# Side-chain swaps in a minibinder against ribosomal protein uL14

The target was large ribosomal subunit protein uL14.

Target sequence: MAKRGAKVSGVSYRLHITPGIFVGSLVKVSDNSGAQLAKIIGVIRAKTVWRRIPGAAVGDMVIVSIREGRPELRKQIMRGIVIRQKRPYRRPDGTWIAFEDNAIVIVSPEGDPKGSEIRGPVAKEAADRWPRIASMATMIV

Starting sequence of the 88-residue binder: GDYIYDEDGNPWIYDPGLGRYLLFLLYYEELEELDEDQFVQALLILYEQDPDFRERLLEYFGVEEGDEERIREKLRRFYERVFRRRRQ

Backbone model:
């Protein structure tokens, strides 16, 4: 299993991750930013194909509307990174993985978490793409 | 809704104020649920972080890159013409 620092240049060890979260989906916010529940309203850099709703997978940056959380955050439009998805996907080593929920963490435009704590496991694919999330994760699966 | 698709699969929606189709609503149905402030905020995030969306938005509005205040004005007027008028 390839580690981030051990990757061979020019070769992707991840194929397409099956999208499990779509525009309109409600997702949990698994950090201590103050947001608790968010609705996906967009996916950054989605090359949307004809007549399809944009989908997101672990490691994607999404645009969300905050549905539950601290009063000052409700209805705010924020960025998140998908750290877990329920929809199964296949890893390059042939294993299948699925998480118990769909979860994001709230981030800055650069992908830096706004909270100081990430709760629960973070998918390796998200940690590989986002160093600040990797450094803050207590468990990378 | 009232949209057509181009060769790259991008949706276009009719703007009655300009009498033509506009390339702009990648997430059409969910954008209708947003109020004006949320709409502007969401599209500005796309503008900032999605180069393909940014290029199309600047081309549509005829605005120079970096003129955020002008872009905000155009987005609010677009919202009023397309979504607010629908009364629903």
């Amino acid at each position: 299993m390839a580690k981030r620092g051990a990757k061979v240049s020019g070769v992707s060890y991840r194929l397409h991750i099956t999208p499990g979260i779509f525009v309109g989906s409600l997702v949990k916010v698994s950090d201590n930013s103050g947001a608790q529940l968010a609705k996906i309203i967009g996916v950054i850099r989605a090359k949307t194909v004809w007549r399809r709703i944009p989908g997101a997978a672990v490691g994607d940056m999404v645009i969300v509307s905050i549905r539950e959380g601290r009063p000052e955050l409700r209805k705010q439009i924020m960025r998140g990174i998908v750290i877990r998805q329920k929809r199964p996907y296949r890893r390059p080593d042939g294993t299948w993985i699925a998480f118990e929920d769909n979860a994001i963490v709230i981030v800055s435009p650069e992908g830096d978490p706004k909270g100081s704590e990430i709760r629960g496991p973070v998918a390796k694919e998200a940690a590989d793409r986002w160093p600040r999330i990797a450094s803050m994760a207590t468990m990378i699966v | 809704g009232d949209y057509i698709y181009d060769e790259d699969g991008n949706p276009w929606i009719y703007d009655p104020g300009l009498g033509r189709y506009l390339l702009f609503l990648l997430y059409y149905e969910e954008l209708e649920e947003l109020d004006e402030d949320q709409f502007v905020q969401a599209l500005l995030i796309l503008y900032e972080q999605d180069p393909d969306f940014r290029e199309r938005l600047l081309e549509y509005f005829g605005v120079e890159e970096g003129d955020e205040e002008r872009i905000r004005e155009k987005l609010r007027r677009f919202y009023e013409r397309v979504f607010r008028r629908r009364r629903q």

All structures and outcomes were computed predictions, with nothing measured in a laboratory.

## A42F and I45Q

The predicted effect of A42F and I45Q on binding was strongly unfavorable. In the binder's second helix, A42 had grazed target I41, I63 and I77, while I45 lay against target I63 and R79. The design had no reliable bound structure. Crowding by phenylalanine or a polar group on this hydrophobic surface could have been responsible. The starting design remained the template, the best design so far and the basis for the next swap.

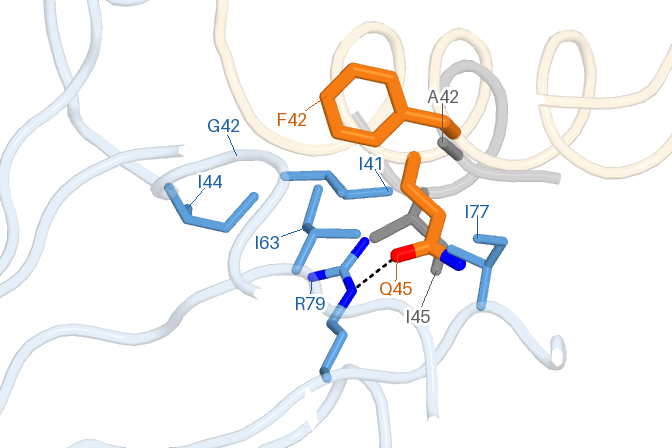
I45Q and A42F are shown with target I41, G42, I44, I63, I77 and R79, with old side chains gray, new ones orange and target residues blue. In every panel, a dashed line is a polar contact in that particular model; the text counts only contacts that most of the models share.

## Q49F

When Q49F was put into the template, predicted affinity fell. Q49, in the second helix, had touched target I44, R79 and P109 and hydrogen-bonded to R79 and the P109 backbone. Phenylalanine cannot form those bonds, which may explain why the design could not be placed with confidence. The swap was dropped.

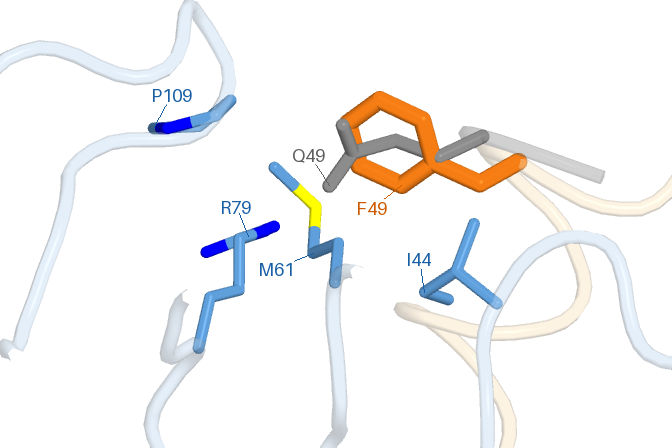
Q49F is shown with target I44, M61, R79 and P109.

## L26I

L26I left predicted binding about where it was. The binder's loop residue L26 had lacked a steady partner, whereas isoleucine rested against target I41. This hydrophobic contact apparently added little, and the template was unchanged.

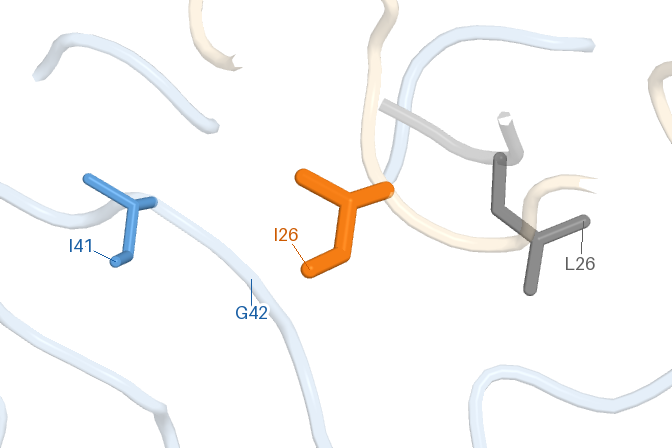
L26I is shown with target I41 and G42.

## Y27P and Q49I

Under Y27P and Q49I, modelled affinity moved upward, and this design became the template. Proline at binder loop position 27 kept tyrosine's contact with target V23 but not P54. Isoleucine still touched target I44 and R79, without glutamine's hydrogen bonds or its contact with target P109.

Elsewhere, binder E30 exchanged target G24 for I41, binder I45 reached target M78, and binder D50 and P51 lost contacts with target R45. Proline may have usefully stiffened the loop, but this design could not separate the two swaps.

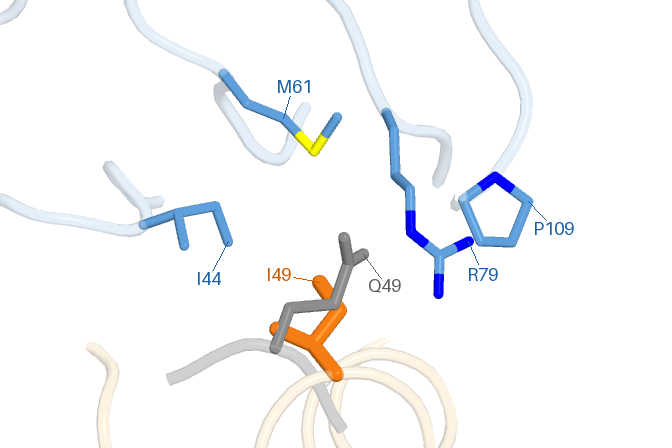
Q49I is shown with target I44, M61, R79 and P109.

## E29A

With E29A, the binder was predicted to bind far less tightly, and the swap was discarded. E29, in the binder's first helix, had made no steady contact with the target, yet the alanine design had no dependable placement. The contacts did not explain this loss.

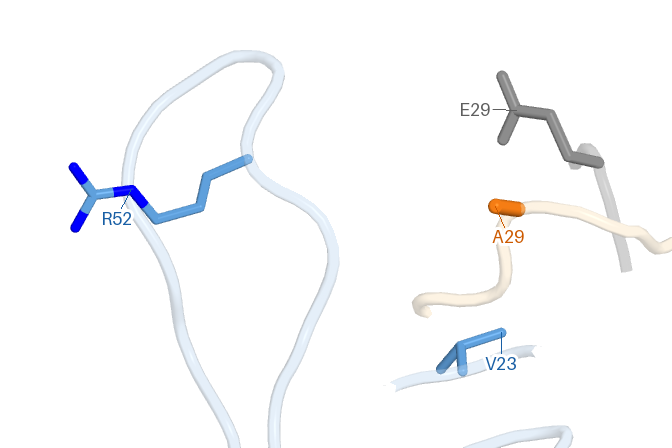
E29A is shown with target V23 and R52.

## D50M

The computed effect of D50M on binding was favorable, and the swap entered the template. The loop aspartate had no steady partner by this stage, whereas methionine lay against target K47, plausibly suiting the hydrocarbon part of the lysine. In addition, the backbone of binder G9 hydrogen-bonded to target R52, and binder N10 touched target R51 and bonded to the R52 backbone. Some of the gain may therefore have been indirect.

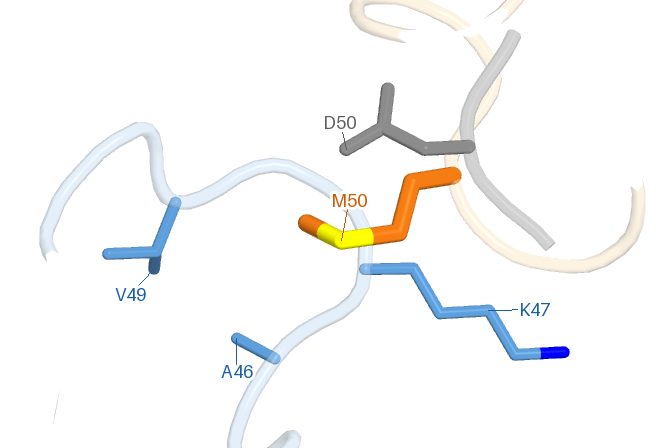
D50M is shown with target A46, K47 and V49.

## L26I and F53Y

When L26I and F53Y were introduced together, predicted affinity rose, and both were carried forward. Binder I26 settled against target I41, which leucine had only brushed. In the third helix, Y53 leaned on target W50 as phenylalanine had. The earlier neutrality of L26I hinted at a role for tyrosine, but the template had since changed, so neither swap could be credited alone.

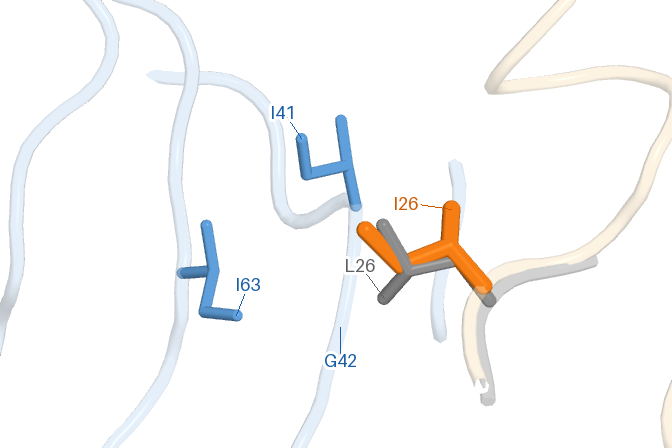
L26I is shown with target I41, G42 and I63.

## E33Q

E33Q made no appreciable difference to modelled binding and was not retained. In the binder's first helix, a salt bridge to target K39 became a hydrogen bond to the same lysine, suggesting that the charge at position 33 was dispensable.

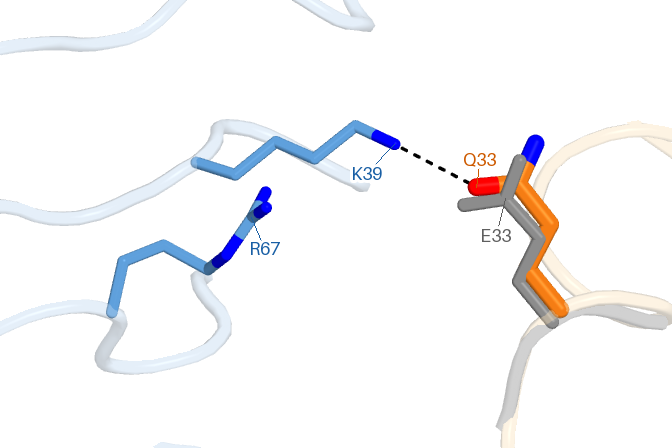
E33Q is shown with target K39 and R67.

## Q38E and A42V

Under Q38E and A42V, predicted affinity moved sharply downward, and the template stood. In the second helix, Q38 had hydrogen-bonded to the backbone of target K75 and touched target I77, while A42 skimmed target I41 and I77. No trustworthy complex emerged. A carboxylate cannot donate a hydrogen bond as an amide can, and branched valine may have been too bulky. Either could account for the loss.

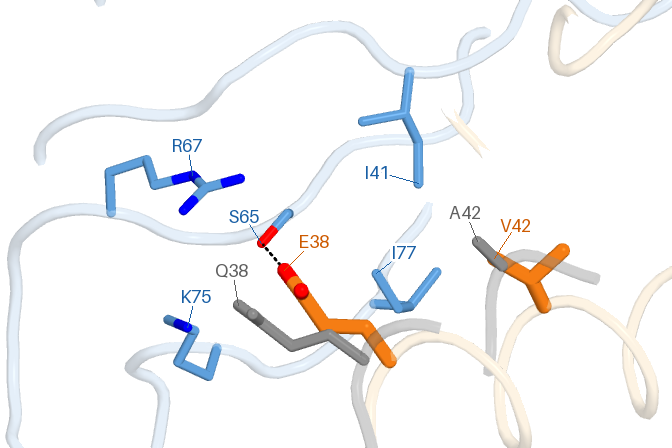
Q38E and A42V are shown with target I41, S65, R67, K75 and I77.

## P27Y and Q41R

With P27Y and Q41R, the binder was expected to bind less tightly, and neither swap was kept. Tyrosine preserved proline's contacts with target V23 and R52 and added a hydrogen bond to R52. In the second helix, arginine still bonded to target Q76 and touched I77, but lost glutamine's bond to the I77 backbone. That loss, or a looser loop without proline, may have outweighed the new bond.

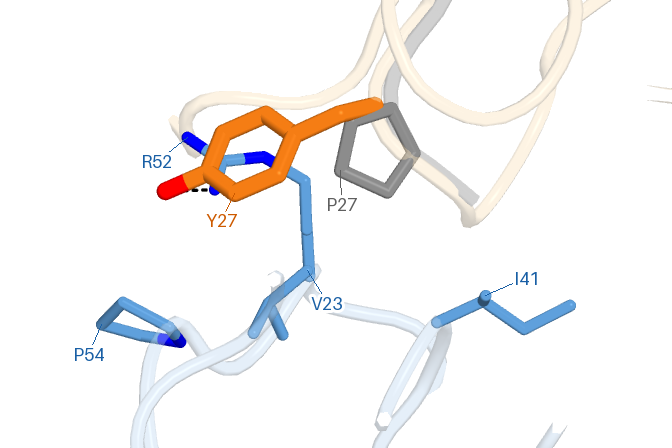
P27Y is shown with target V23, I41, R52 and P54.

## I49Q

For I49Q, the predicted effect on binding was favorable, and the design became the template. Isoleucine had touched target I44 and R79. Glutamine also reached target M61 and P109 and restored the hydrogen bonds to R79 and the P109 backbone, although binder M50 lost target K47. The site evidently suited a side chain that could both pack and hydrogen-bond, suggesting that Y27P had driven the earlier paired gain.

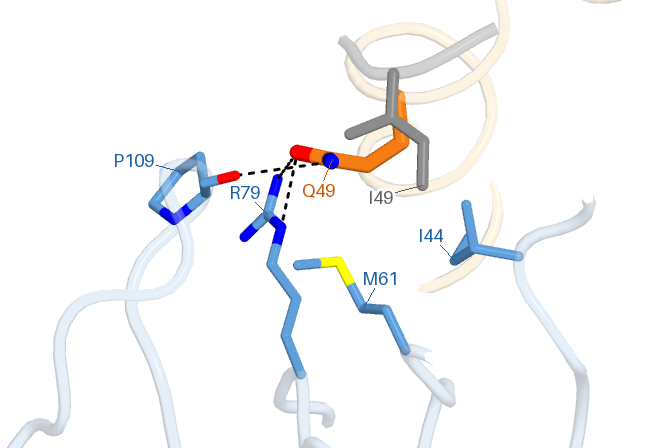
I49Q is shown with target I44, M61, R79 and P109.

## E30R and E33D

When E30R and E33D were put into the template, computed affinity fell steeply, and both were dropped. The two glutamates of the first helix had formed salt bridges with target K39. Arginine instead brought a positive charge near that lysine and touched target V23 rather than I41, while the shorter aspartate found no steady partner. Binder I26 also lost target I41. Charge repulsion, compounded by the lost bridges, was a likely cause.

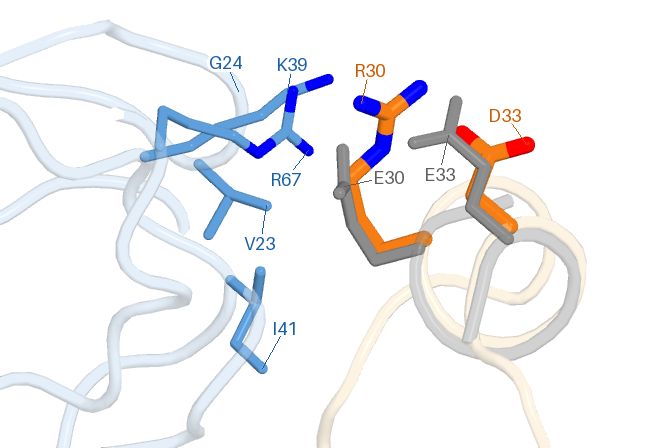
E30R and E33D are shown with target V23, G24, K39, I41 and R67.

## Q49V

Q49V impaired predicted binding, so the template kept glutamine. Valine retained contact with target P109 but gave up target I44, M61 and R79, along with the hydrogen bonds. Like phenylalanine and isoleucine, it lacked the amide that this site seemed to prefer.

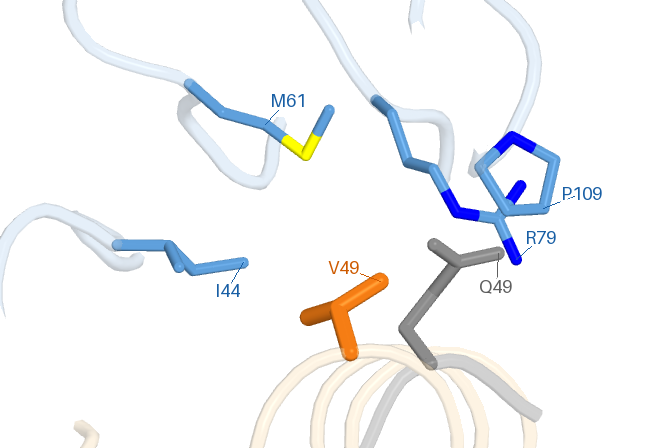
Q49V is shown with target I44, M61, R79 and P109.

## A42K

Under A42K, modelled affinity dropped far below that of the template, and the swap was rejected. Alanine had sat lightly over target I41, I63 and I77, whereas the lysine design gave no credible bound arrangement. This hydrophobic patch probably offered neither room for a long side chain nor compensation for its charge.

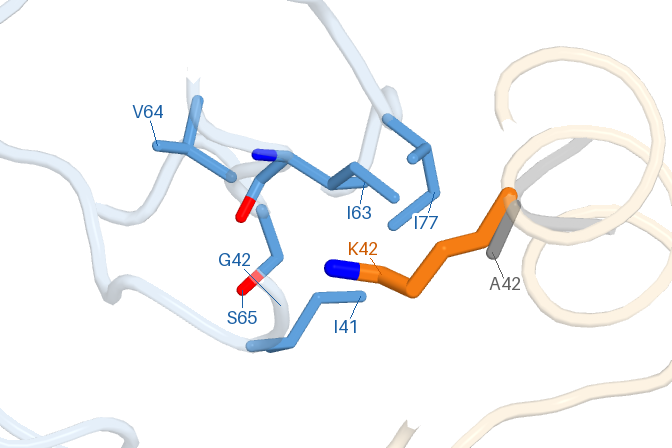
A42K is laid onto the earlier design's pose, with target I41, G42, I63, V64, S65 and I77.

## Q38R

With Q38R, the binder was predicted to hold the target much less tightly, and glutamine stayed. Arginine touched target K75 and I77 and hydrogen-bonded to Q76, but glutamine's bond to the K75 backbone was gone. That bond may have anchored the second helix, and a positive charge near the target's lysine may have added a penalty.

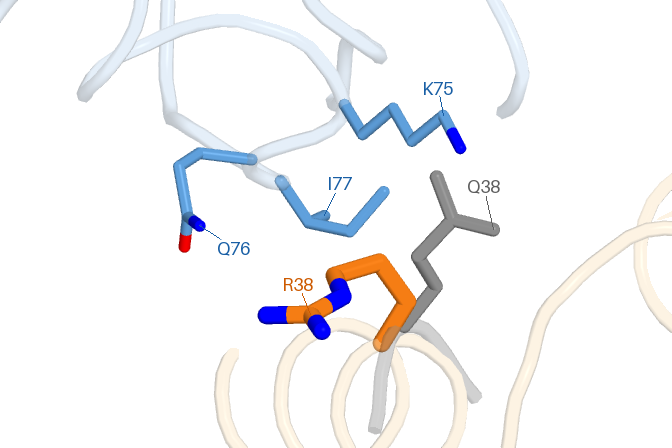
Q38R is shown with target K75, Q76 and I77.

## P27Q

The computed effect of P27Q on binding was essentially null, and the template kept proline. Glutamine lost the contact with target V23 and binder I26 left target I41, while binder E30 picked up target V23. Neither proline's rigidity nor these loop contacts therefore seemed essential, and the earlier gain may have owed more to removing tyrosine.

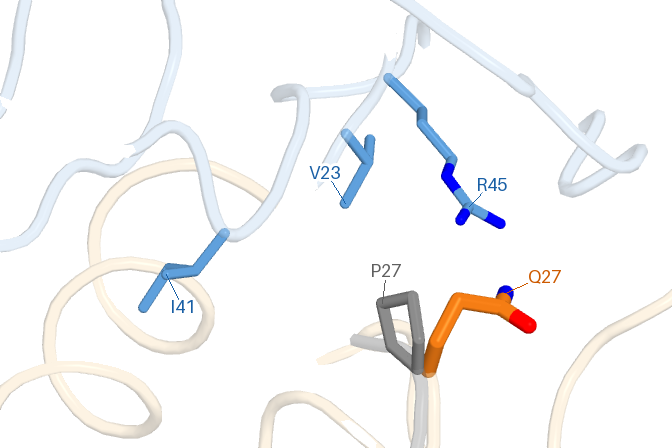
P27Q is shown with target V23, I41 and R45.

## D8A and E33D

When D8A and E33D were introduced, predicted affinity held, and neither was adopted. Alanine at binder loop position 8 still touched target R51 without aspartate's salt bridge, and binder D33 only grazed target K39. Both bridges appeared expendable, pointing to E30R as the main liability in the earlier pairing with E33D.

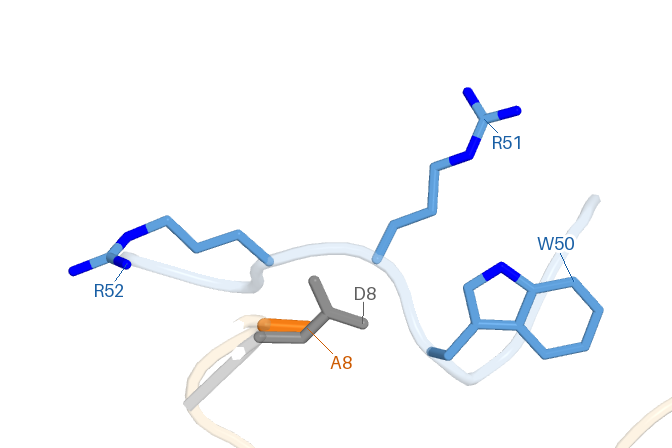
D8A is shown with target W50, R51 and R52.

## The design with L26I, Y27P, D50M and F53Y

The best design was the template obtained after I49Q, which ranked far above the start in predicted binding.

Final sequence: GDYIYDEDGNPWIYDPGLGRYLLFLIPYEELEELDEDQFVQALLILYEQMPDYRERLLEYFGVEEGDEERIREKLRRFYERVFRRRRQ

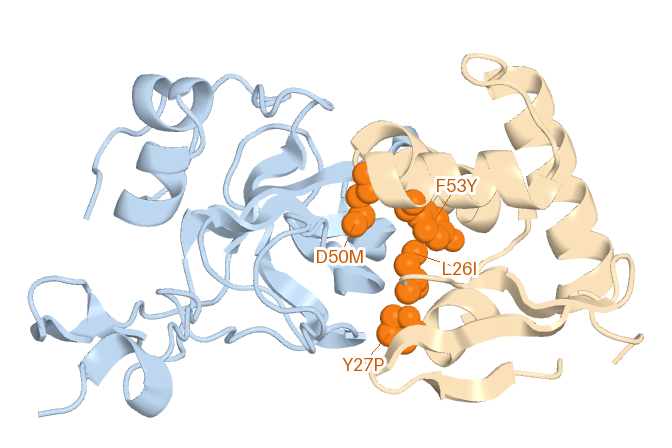
The whole final complex is shown with the target pale blue, the binder pale orange and the side chains that differ from the start as orange spheres.

## What uL14 wanted from a binder

The predictions favored a helix laid across the target's strands, with hydrophobic I45 and L46 of the binder covering target I63. Binder position 42 seemed best kept small, since every design with a larger residue there fared far worse, although only lysine was tested alone. Around this core, the predictions favored binder glutamines that hydrogen-bonded to the target backbone: Q38 to K75, Q49 to P109 and, less certainly, Q41 to I77. Designs with a charge at binder position 38 were disfavored, as were hydrophobic replacements for Q49.

An acidic residue at binder position 30 was favored opposite target K39, where a positive charge appeared best avoided. Binder E29 mattered despite lacking a steady contact, while binder E48 paired with target R79 but was never varied. Methionine was preferred to aspartate at binder position 50, and I26 and Y53 were favored as a pair. Binder positions 8 and 33 tolerated losing their salt bridges, and position 27 accepted proline or glutamine, with tyrosine probably less suitable.